Researcher: The target is a CYTH domain-containing protein from Microbacteriaceae: MTFHGAISTVEVERKYAVDEGRTLPSGTDFATIGCSVDPAERHSMQATYFDTPDGALAAQRLALRRRIGGKDAGWHLKSKGDDGAHELLWPDSQEMPDGVREVLREKFGENEGHDQRGSDTAAPRVNAIATLHTIRDTTVVRNSDGEAIIELADDTVDATNELTGRRQQWREWEAELLPAAGSDAATGAKLLDLVEPLLVAAGATRVRGTSKIQRAMRQEAEER

The starting binder is a nanobody: EVQLVESGGGLVEAGGSLRLSCVASGLTVSLDESAWFRQVPGQEREFVSHINGILGLTYYADSVKGRFTISRDNAKNAMYLQMNELKPDDTAVYYCAAQTLTFREKILLSEFNFWGQGTQVTVSS

The two are predicted to dock like this:
Amino acid sequence: MTFHGAISTVEVERKYAVDEGRTLPSGTDFATIGCSVDPAERHSMQATYFDTPDGALAAQRLALRRRIGGKDAGWHLKSKGDDGAHELLWPDSQEMPDGVREVLREKFGENEGHDQRGSDTAAPRVNAIATLHTIRDTTVVRNSDGEAIIELADDTVDATNELTGRRQQWREWEAELLPAAGSDAATGAKLLDLVEPLLVAAGATRVRGTSKIQRAMRQEAEER
Amino acid sequence: EVQLVESGGGLVEAGGSLRLSCVASGLTVSLDESAWFRQVPGQEREFVSHINGILGLTYYADSVKGRFTISRDNAKNAMYLQMNELKPDDTAVYYCAAQTLTFREKILLSEFNFWGQGTQVTVSS
């Protein structure tokens, strides 16, 4: 029996825009809210994003990527929300996993799955649409009991839109709930609310509704 | 605490239909991953169907493909198994299973932490 060979996970996070030169709040700042922070760890990550030329996955609020580097290298299929994502994860591989193709076939290909003449499969054909290189410094926020509740990420992003050749660079921060924060959305939101004033005081501005891939694919004048 | 309650089982003649229901209760419950299994006494539990409520994906065992349909109703925190064209070989106790995810917890899709008590389906010839 096969469940497409995937691991399921939920990511609840908030994203922040920051200017060049800004740094995350210090351990002293976090101590004012009863928290501590671990030393930062640096990761170099590359992600290749895939979609149809007309954005069929994006139209369903889905993102498909292959990530190299960082903690979760591999193939990811994400369903995007305003403040988080739900993901299926596969181990890294040079070729798209069969499980990914099966999911795409089931999600998009049923209307075309009756082609009996041996053309390419009912699953939509996807191609690389963007490449992102991210330098990520991560740290863990711990509550007064020492439990890891939030992971902060300080990202420097270099993105190439493979359809247009446009290149963009930006900084952003992310605050992501960790398992010790539980599973309840309202409780998780309160923890993020506790941390957010420190990020804002350090120069961050909350960003809603725009993912890295959405930013990488937008035309600046048309999306203002 | 999560509790799963199945209903809809019973006795039906071959070729007939039944609709199983599974309702989850609990303040923190979301049916992120939901499935049906079945078991004949003396045999191992058999996978029947799975639905991923987040991505809207469904999966069926070959033995039930085309005859059974899994669905869910998020507002009622419930999932269903519509069973059509029933055969005597479908006779079993049917169990619903579910999984909720804590933030950033990684769960293999074949693993379920919550199980119902089971409902008997008997298909007579």

Where do they meet?

Modeller: All structures and outcomes here are computed predictions, assessed at the interface, rather than measurements. Numbering is sequential along each chain, with no antibody scheme.

The binder's CDR3 runs along the target strand from Ile7 to Val12, making backbone hydrogen bonds. It also reaches the target's Leu177 to Gly188 stretch and forms salt bridges with Asp72, Glu151 and Glu176. CDR2 lies against target Ser79, His86 and Leu88 and the helix bearing Val103 and Lys107. The target's N-terminal loop touches both CDRs and the framework.

Researcher: How does a candidate with F103Y and L109P fare?

Modeller: It underperforms the starting design in silico. Both edits are in CDR3. Originally, binder Phe103 nestles among target Val12, Leu177 and Ala181 to Asp184, while binder Leu109 rests on target Phe3 and Ser8. The candidate cannot be placed reliably, so its contacts are unknown. A hydroxyl may suit the pocket poorly, or proline may distort the loop, but neither edit is isolated.

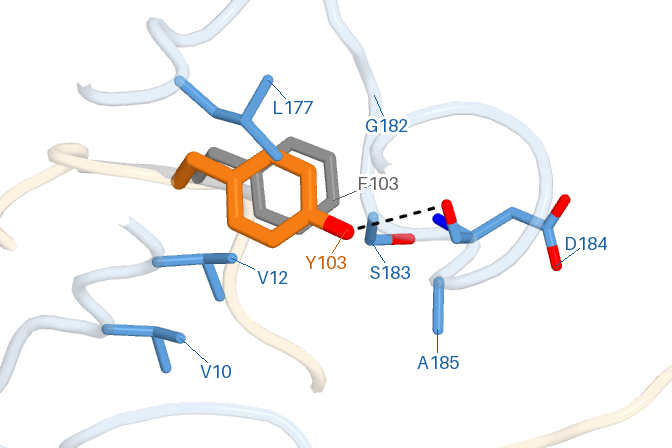
F103Y is shown near target Val12, Leu177 and Gly182, with the old side chain gray, the new one orange and target residues blue. The close-ups each come from a single predicted structure, whose polar contacts are dashed; the text follows the consensus of the predictions, so the two can differ.

Researcher: What about E33L with L109Y?

Modeller: That pair is predicted to destabilize the complex severely. In the parent sequence, Glu33 of CDR1 hydrogen-bonds to target Ser8, which binder Leu109 also touches. No dependable pose emerges for the candidate. A greasy replacement for glutamate and a larger ring nearby may fit this corner badly, though their effects cannot be separated.

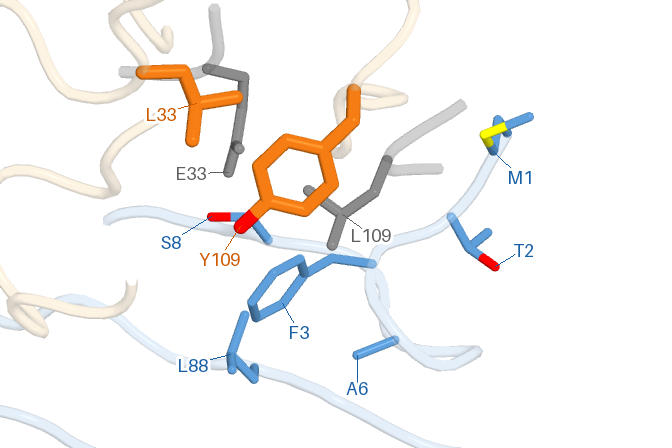
E33L and L109Y are shown with target Phe3, Ala6, Ser8 and Leu88.

Researcher: And L55I with L108Y?

Modeller: This candidate ties with the parent sequence in silico and is not kept. In CDR2, Ile55 touches target Ser79 and Leu88 as leucine does, but lacks the backbone hydrogen bond to target Lys107. In CDR3, Leu108 only grazes target Ala6 and Ile7, and tyrosine finds no lasting contact. A conservative swap beside a peripheral one plausibly changes little.

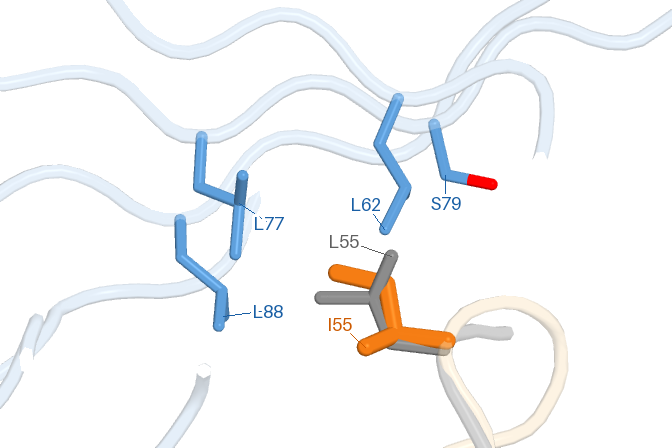
L55I is shown among target Leu62, Leu77, Ser79 and Leu88.

Researcher: What does T28Y do?

Modeller: It underperforms in silico. Thr28 of CDR1 merely brushes target Asp184, and the tyrosine variant has no trustworthy placement. That faint original contact does not explain the loss.

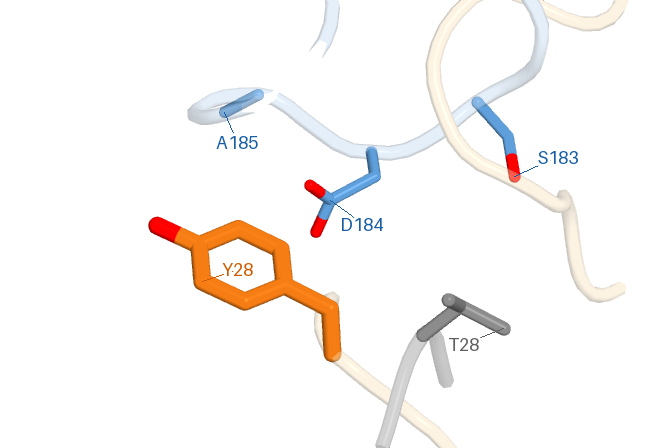
T28Y, laid onto the earlier design's pose, is shown near target Ser183, Asp184 and Ala185.

Researcher: How about E105V?

Modeller: The edit is predicted to destabilize the complex. Glu105 of CDR3 makes a backbone hydrogen bond with target Thr9, and the arrangement with valine is uncertain. Valine has the same backbone groups, so its branching or lack of charge may instead unsettle the loop.

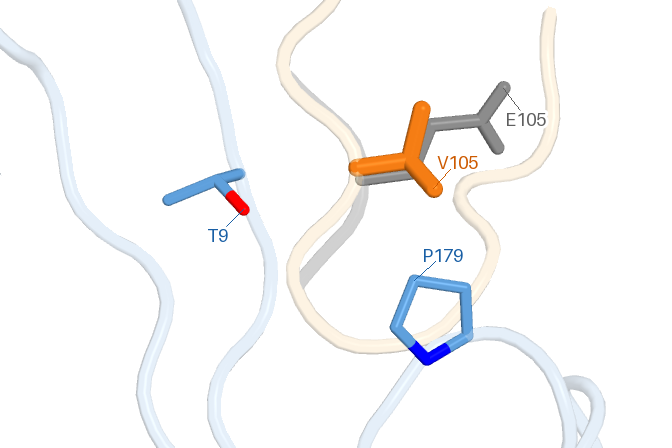
E105V is shown with target Thr9 and Pro179.

Researcher: What happens with R104G?

Modeller: Predicted stability is essentially unchanged, and the parent sequence stays. Arg104 of CDR3 forms salt bridges with target Glu151 and Glu176 and leans on Leu178. Glycine retains only the backbone pairing with target Val10. The arginine also sits near the target's positively charged Lys71, so relief of that repulsion may offset the lost bridges. Backbone pairing may simply matter more here.

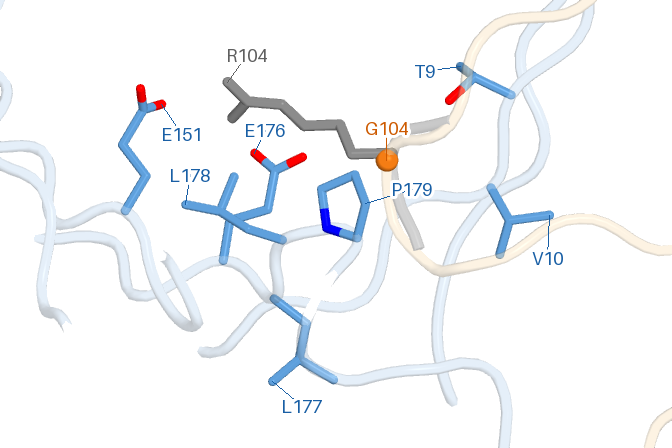
R104G is shown with target Val10, Glu151, Glu176 and Leu178.

Researcher: And T58S together with K106R?

Modeller: They make no appreciable difference in silico, so neither is carried forward. In CDR3, Arg106 preserves lysine's salt bridge to target Asp72 and its contact with Ile7, but loses Leu89. Keeping the positive charge may be enough. In CDR2, Thr58 skims target Glu106, while serine has no consistent partner. Framework Phe47 also shifts from target Met1 to His4.

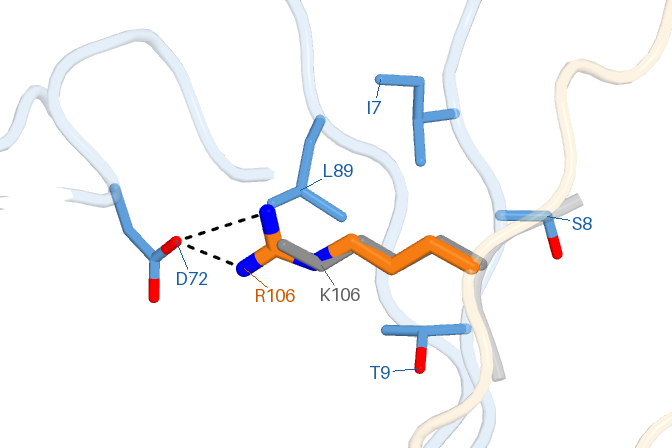
K106R is shown with target Ile7, Asp72 and Leu89.

Researcher: What is the outcome for E33W?

Modeller: It underperforms by a wide margin in silico. Tryptophan replaces the glutamate that bonds to target Ser8, and no reliable pose results. Since the candidate with Leu33 also fares very badly, I infer that this binder position tolerates large hydrophobic side chains poorly. That does not establish that the hydrogen bond itself is needed.

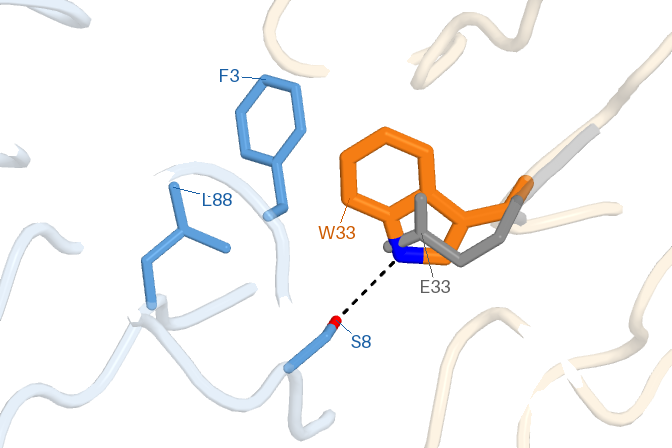
E33W is shown with target Phe3, Ser8 and Leu88.

Researcher: How does T58Y fare?

Modeller: It outperforms the parent sequence in silico and takes its place. Threonine's light touch on target Glu106 gives way to a tyrosine with no persistent target contact, so the benefit is probably indirect, through repositioning of CDR2. Binder Ile54 gains a backbone hydrogen bond to target Ser79. Target Glu106 gains packing from binder Leu57 and a hydrogen bond from binder Tyr59. Meanwhile, binder Glu33, Leu55 and Leu57 lose their respective contacts with target Ser8, Ser79 and Val103. The Glu33 hydrogen bond therefore looks dispensable.

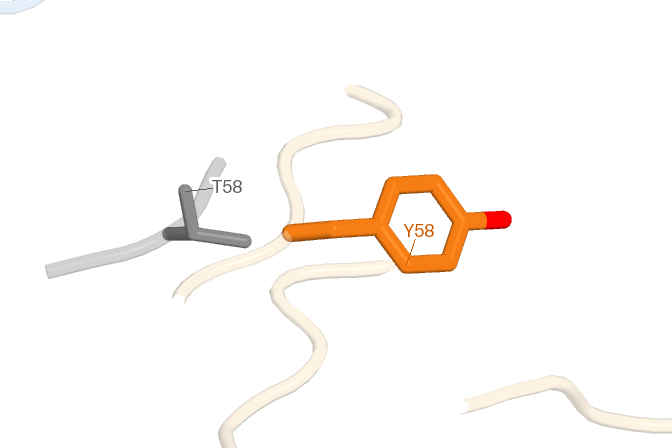
T58Y is shown with no target residue close enough to be drawn.

Researcher: What about L55F with L108P?

Modeller: Together they are predicted to stabilize the complex, and both join T58Y in the parent sequence. Before these edits, binder Leu55 contacts target Phe3, Leu77, Leu88 and Val103, with a backbone hydrogen bond to Lys107. Phe55 instead spreads across the target's strands, over Leu62, Leu77, Ser79, His86, Glu87 and Leu88. A broad ring plausibly suits that leucine-rich surface.

Binder Leu108, by now resting on target Thr2 and Gly5, becomes a proline that only skirts Ala6 and Ile7 but might stiffen CDR3. Binder Gln99 and Leu101 gain contacts with target Ser8, and binder Leu57 trades target Lys107 for Val103. The recently gained hydrogen bonds of binder Ile54 and Tyr59 disappear. Neither edit can take sole credit.

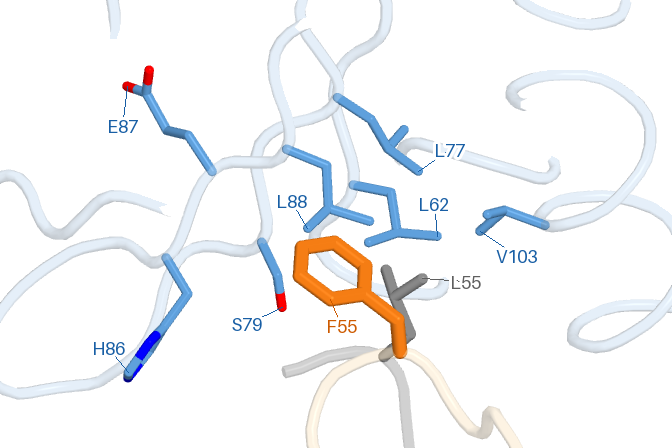
L55F is shown against target Leu62, Leu77, Ser79, His86 and Leu88.

Researcher: What does L57V do?

Modeller: In silico, it underperforms the parent sequence. Both leucine and valine at this CDR2 position touch target Val103 and Glu106, so the contacts alone do not explain it. The shorter side chain may meet the helix less snugly.

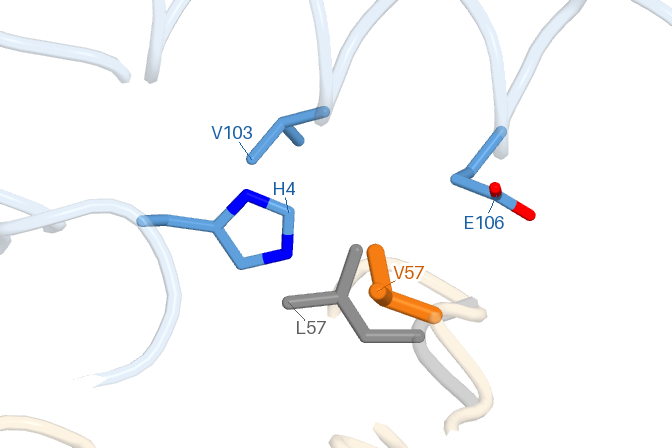
L57V is shown with target His4, Val103 and Glu106.

Researcher: And T102L with P108I?

Modeller: This candidate is predicted to destabilize the complex greatly. Thr102 of CDR3 sits against target Pro179 and Gly182, whereas leucine meets Gly182 and Ser183. Binder Ile108 loses even proline's glancing contacts. Elsewhere, binder Gln99 loses its hydrogen bond to target Ser8, binder Leu109 its backbone pairing with target Ala6, and binder Ser110 its contact with target Phe3. CDR3 seems to loosen from the target's N-terminal segment, and either edit could be responsible.

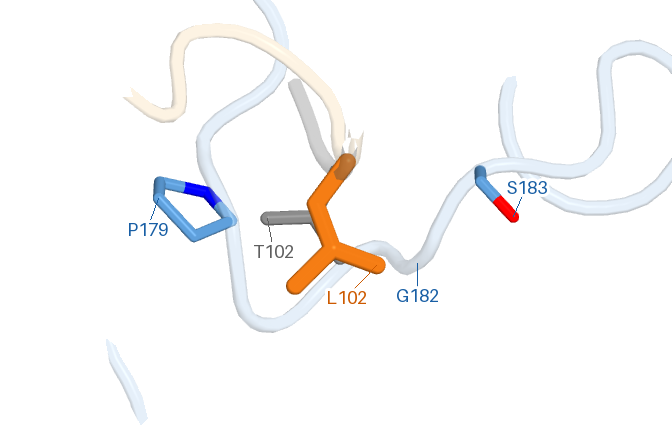
T102L is shown with target Pro179, Gly182 and Ser183.

Researcher: How about Y59W with F103R?

Modeller: The pair underperforms heavily in silico. In CDR2, Tyr59 lies on target Met1 and Phe3, while tryptophan touches and hydrogen-bonds to His4. Binder Arg103 still reaches target Val12 and Leu177 and bonds to the backbone of Gly182 and Asp184. However, it lacks phenylalanine's contact with Ala181 and backbone-to-backbone bond with Gly182. Binder His50 also loses target Phe3, and binder Gln99 loses target Ser8, despite gains elsewhere. Placing a charge in a partly hydrophobic pocket may be costly, but the tryptophan could contribute too.

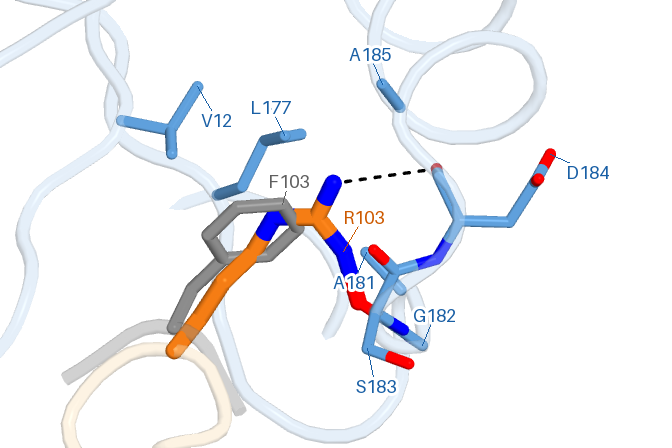
F103R is shown among target Val12, Leu177, Ala181, Gly182 and Asp184.

Researcher: What happens with I54D and L57Y?

Modeller: These CDR2 edits are predicted to destabilize the complex. Binder Asp54 keeps isoleucine's contact with target His86, adding a hydrogen bond to it and a backbone one to Ser79. Binder Tyr57 touches target Val103 and Glu106, as leucine does. The added bonds offer no explanation for the decline. Stripping water from aspartate, or fitting a ring against the helix, may cost more than they return.

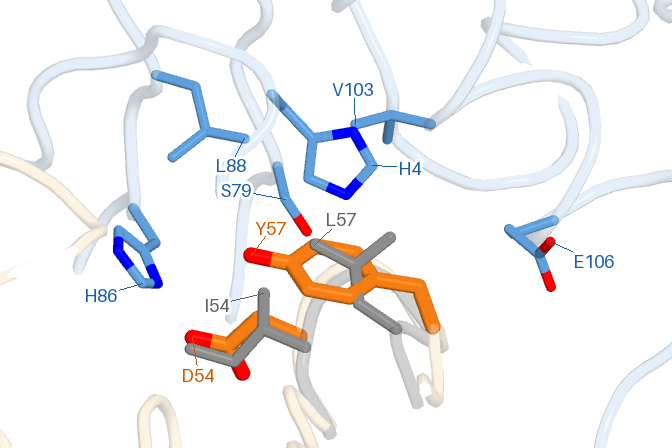
I54D and L57Y are shown with target Ser79, His86, Val103 and Glu106.

Researcher: Which design comes out best overall?

Modeller: The one carrying L55F, T58Y and L108P. It far outperforms the start in silico, with moderate confidence in its predicted interface. Its sequence is: EVQLVESGGGLVEAGGSLRLSCVASGLTVSLDESAWFRQVPGQEREFVSHINGIFGLYYYADSVKGRFTISRDNAKNAMYLQMNELKPDDTAVYYCAAQTLTFREKIPLSEFNFWGQGTQVTVSS

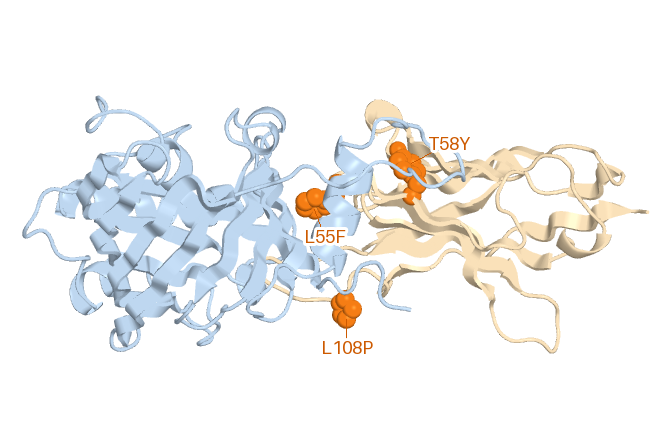
The whole final complex is shown with the target pale blue, the binder pale orange and the side chains changed by L55F, T58Y and L108P as orange spheres.

Researcher: What does this target want from a binder?

Modeller: The predictions favor a CDR3 whose backbone, at binder positions 104, 107 and 109, pairs with target Val10, Ser8 and Ala6. They favor keeping binder Phe103 against target Val12 and Leu177. Lysine or arginine at binder position 106 can meet target Asp72, whereas the Arg104 side chain appears optional.

In CDR2, they favor hydrophobic coverage: Ile54 on target His86, Phe55 across the leucine-rich strands and Leu57 against the helix. Binder Tyr58 seems to help indirectly, and Phe55 and Pro108 are supported only as a pair.

On the binder, they disfavor large hydrophobic residues at 33, tyrosine at 28 and valine at 57 or 105. Paired edits also caution, less conclusively, against more polar residues at 54 or 103 and against replacing Tyr59, Thr102 or Leu109.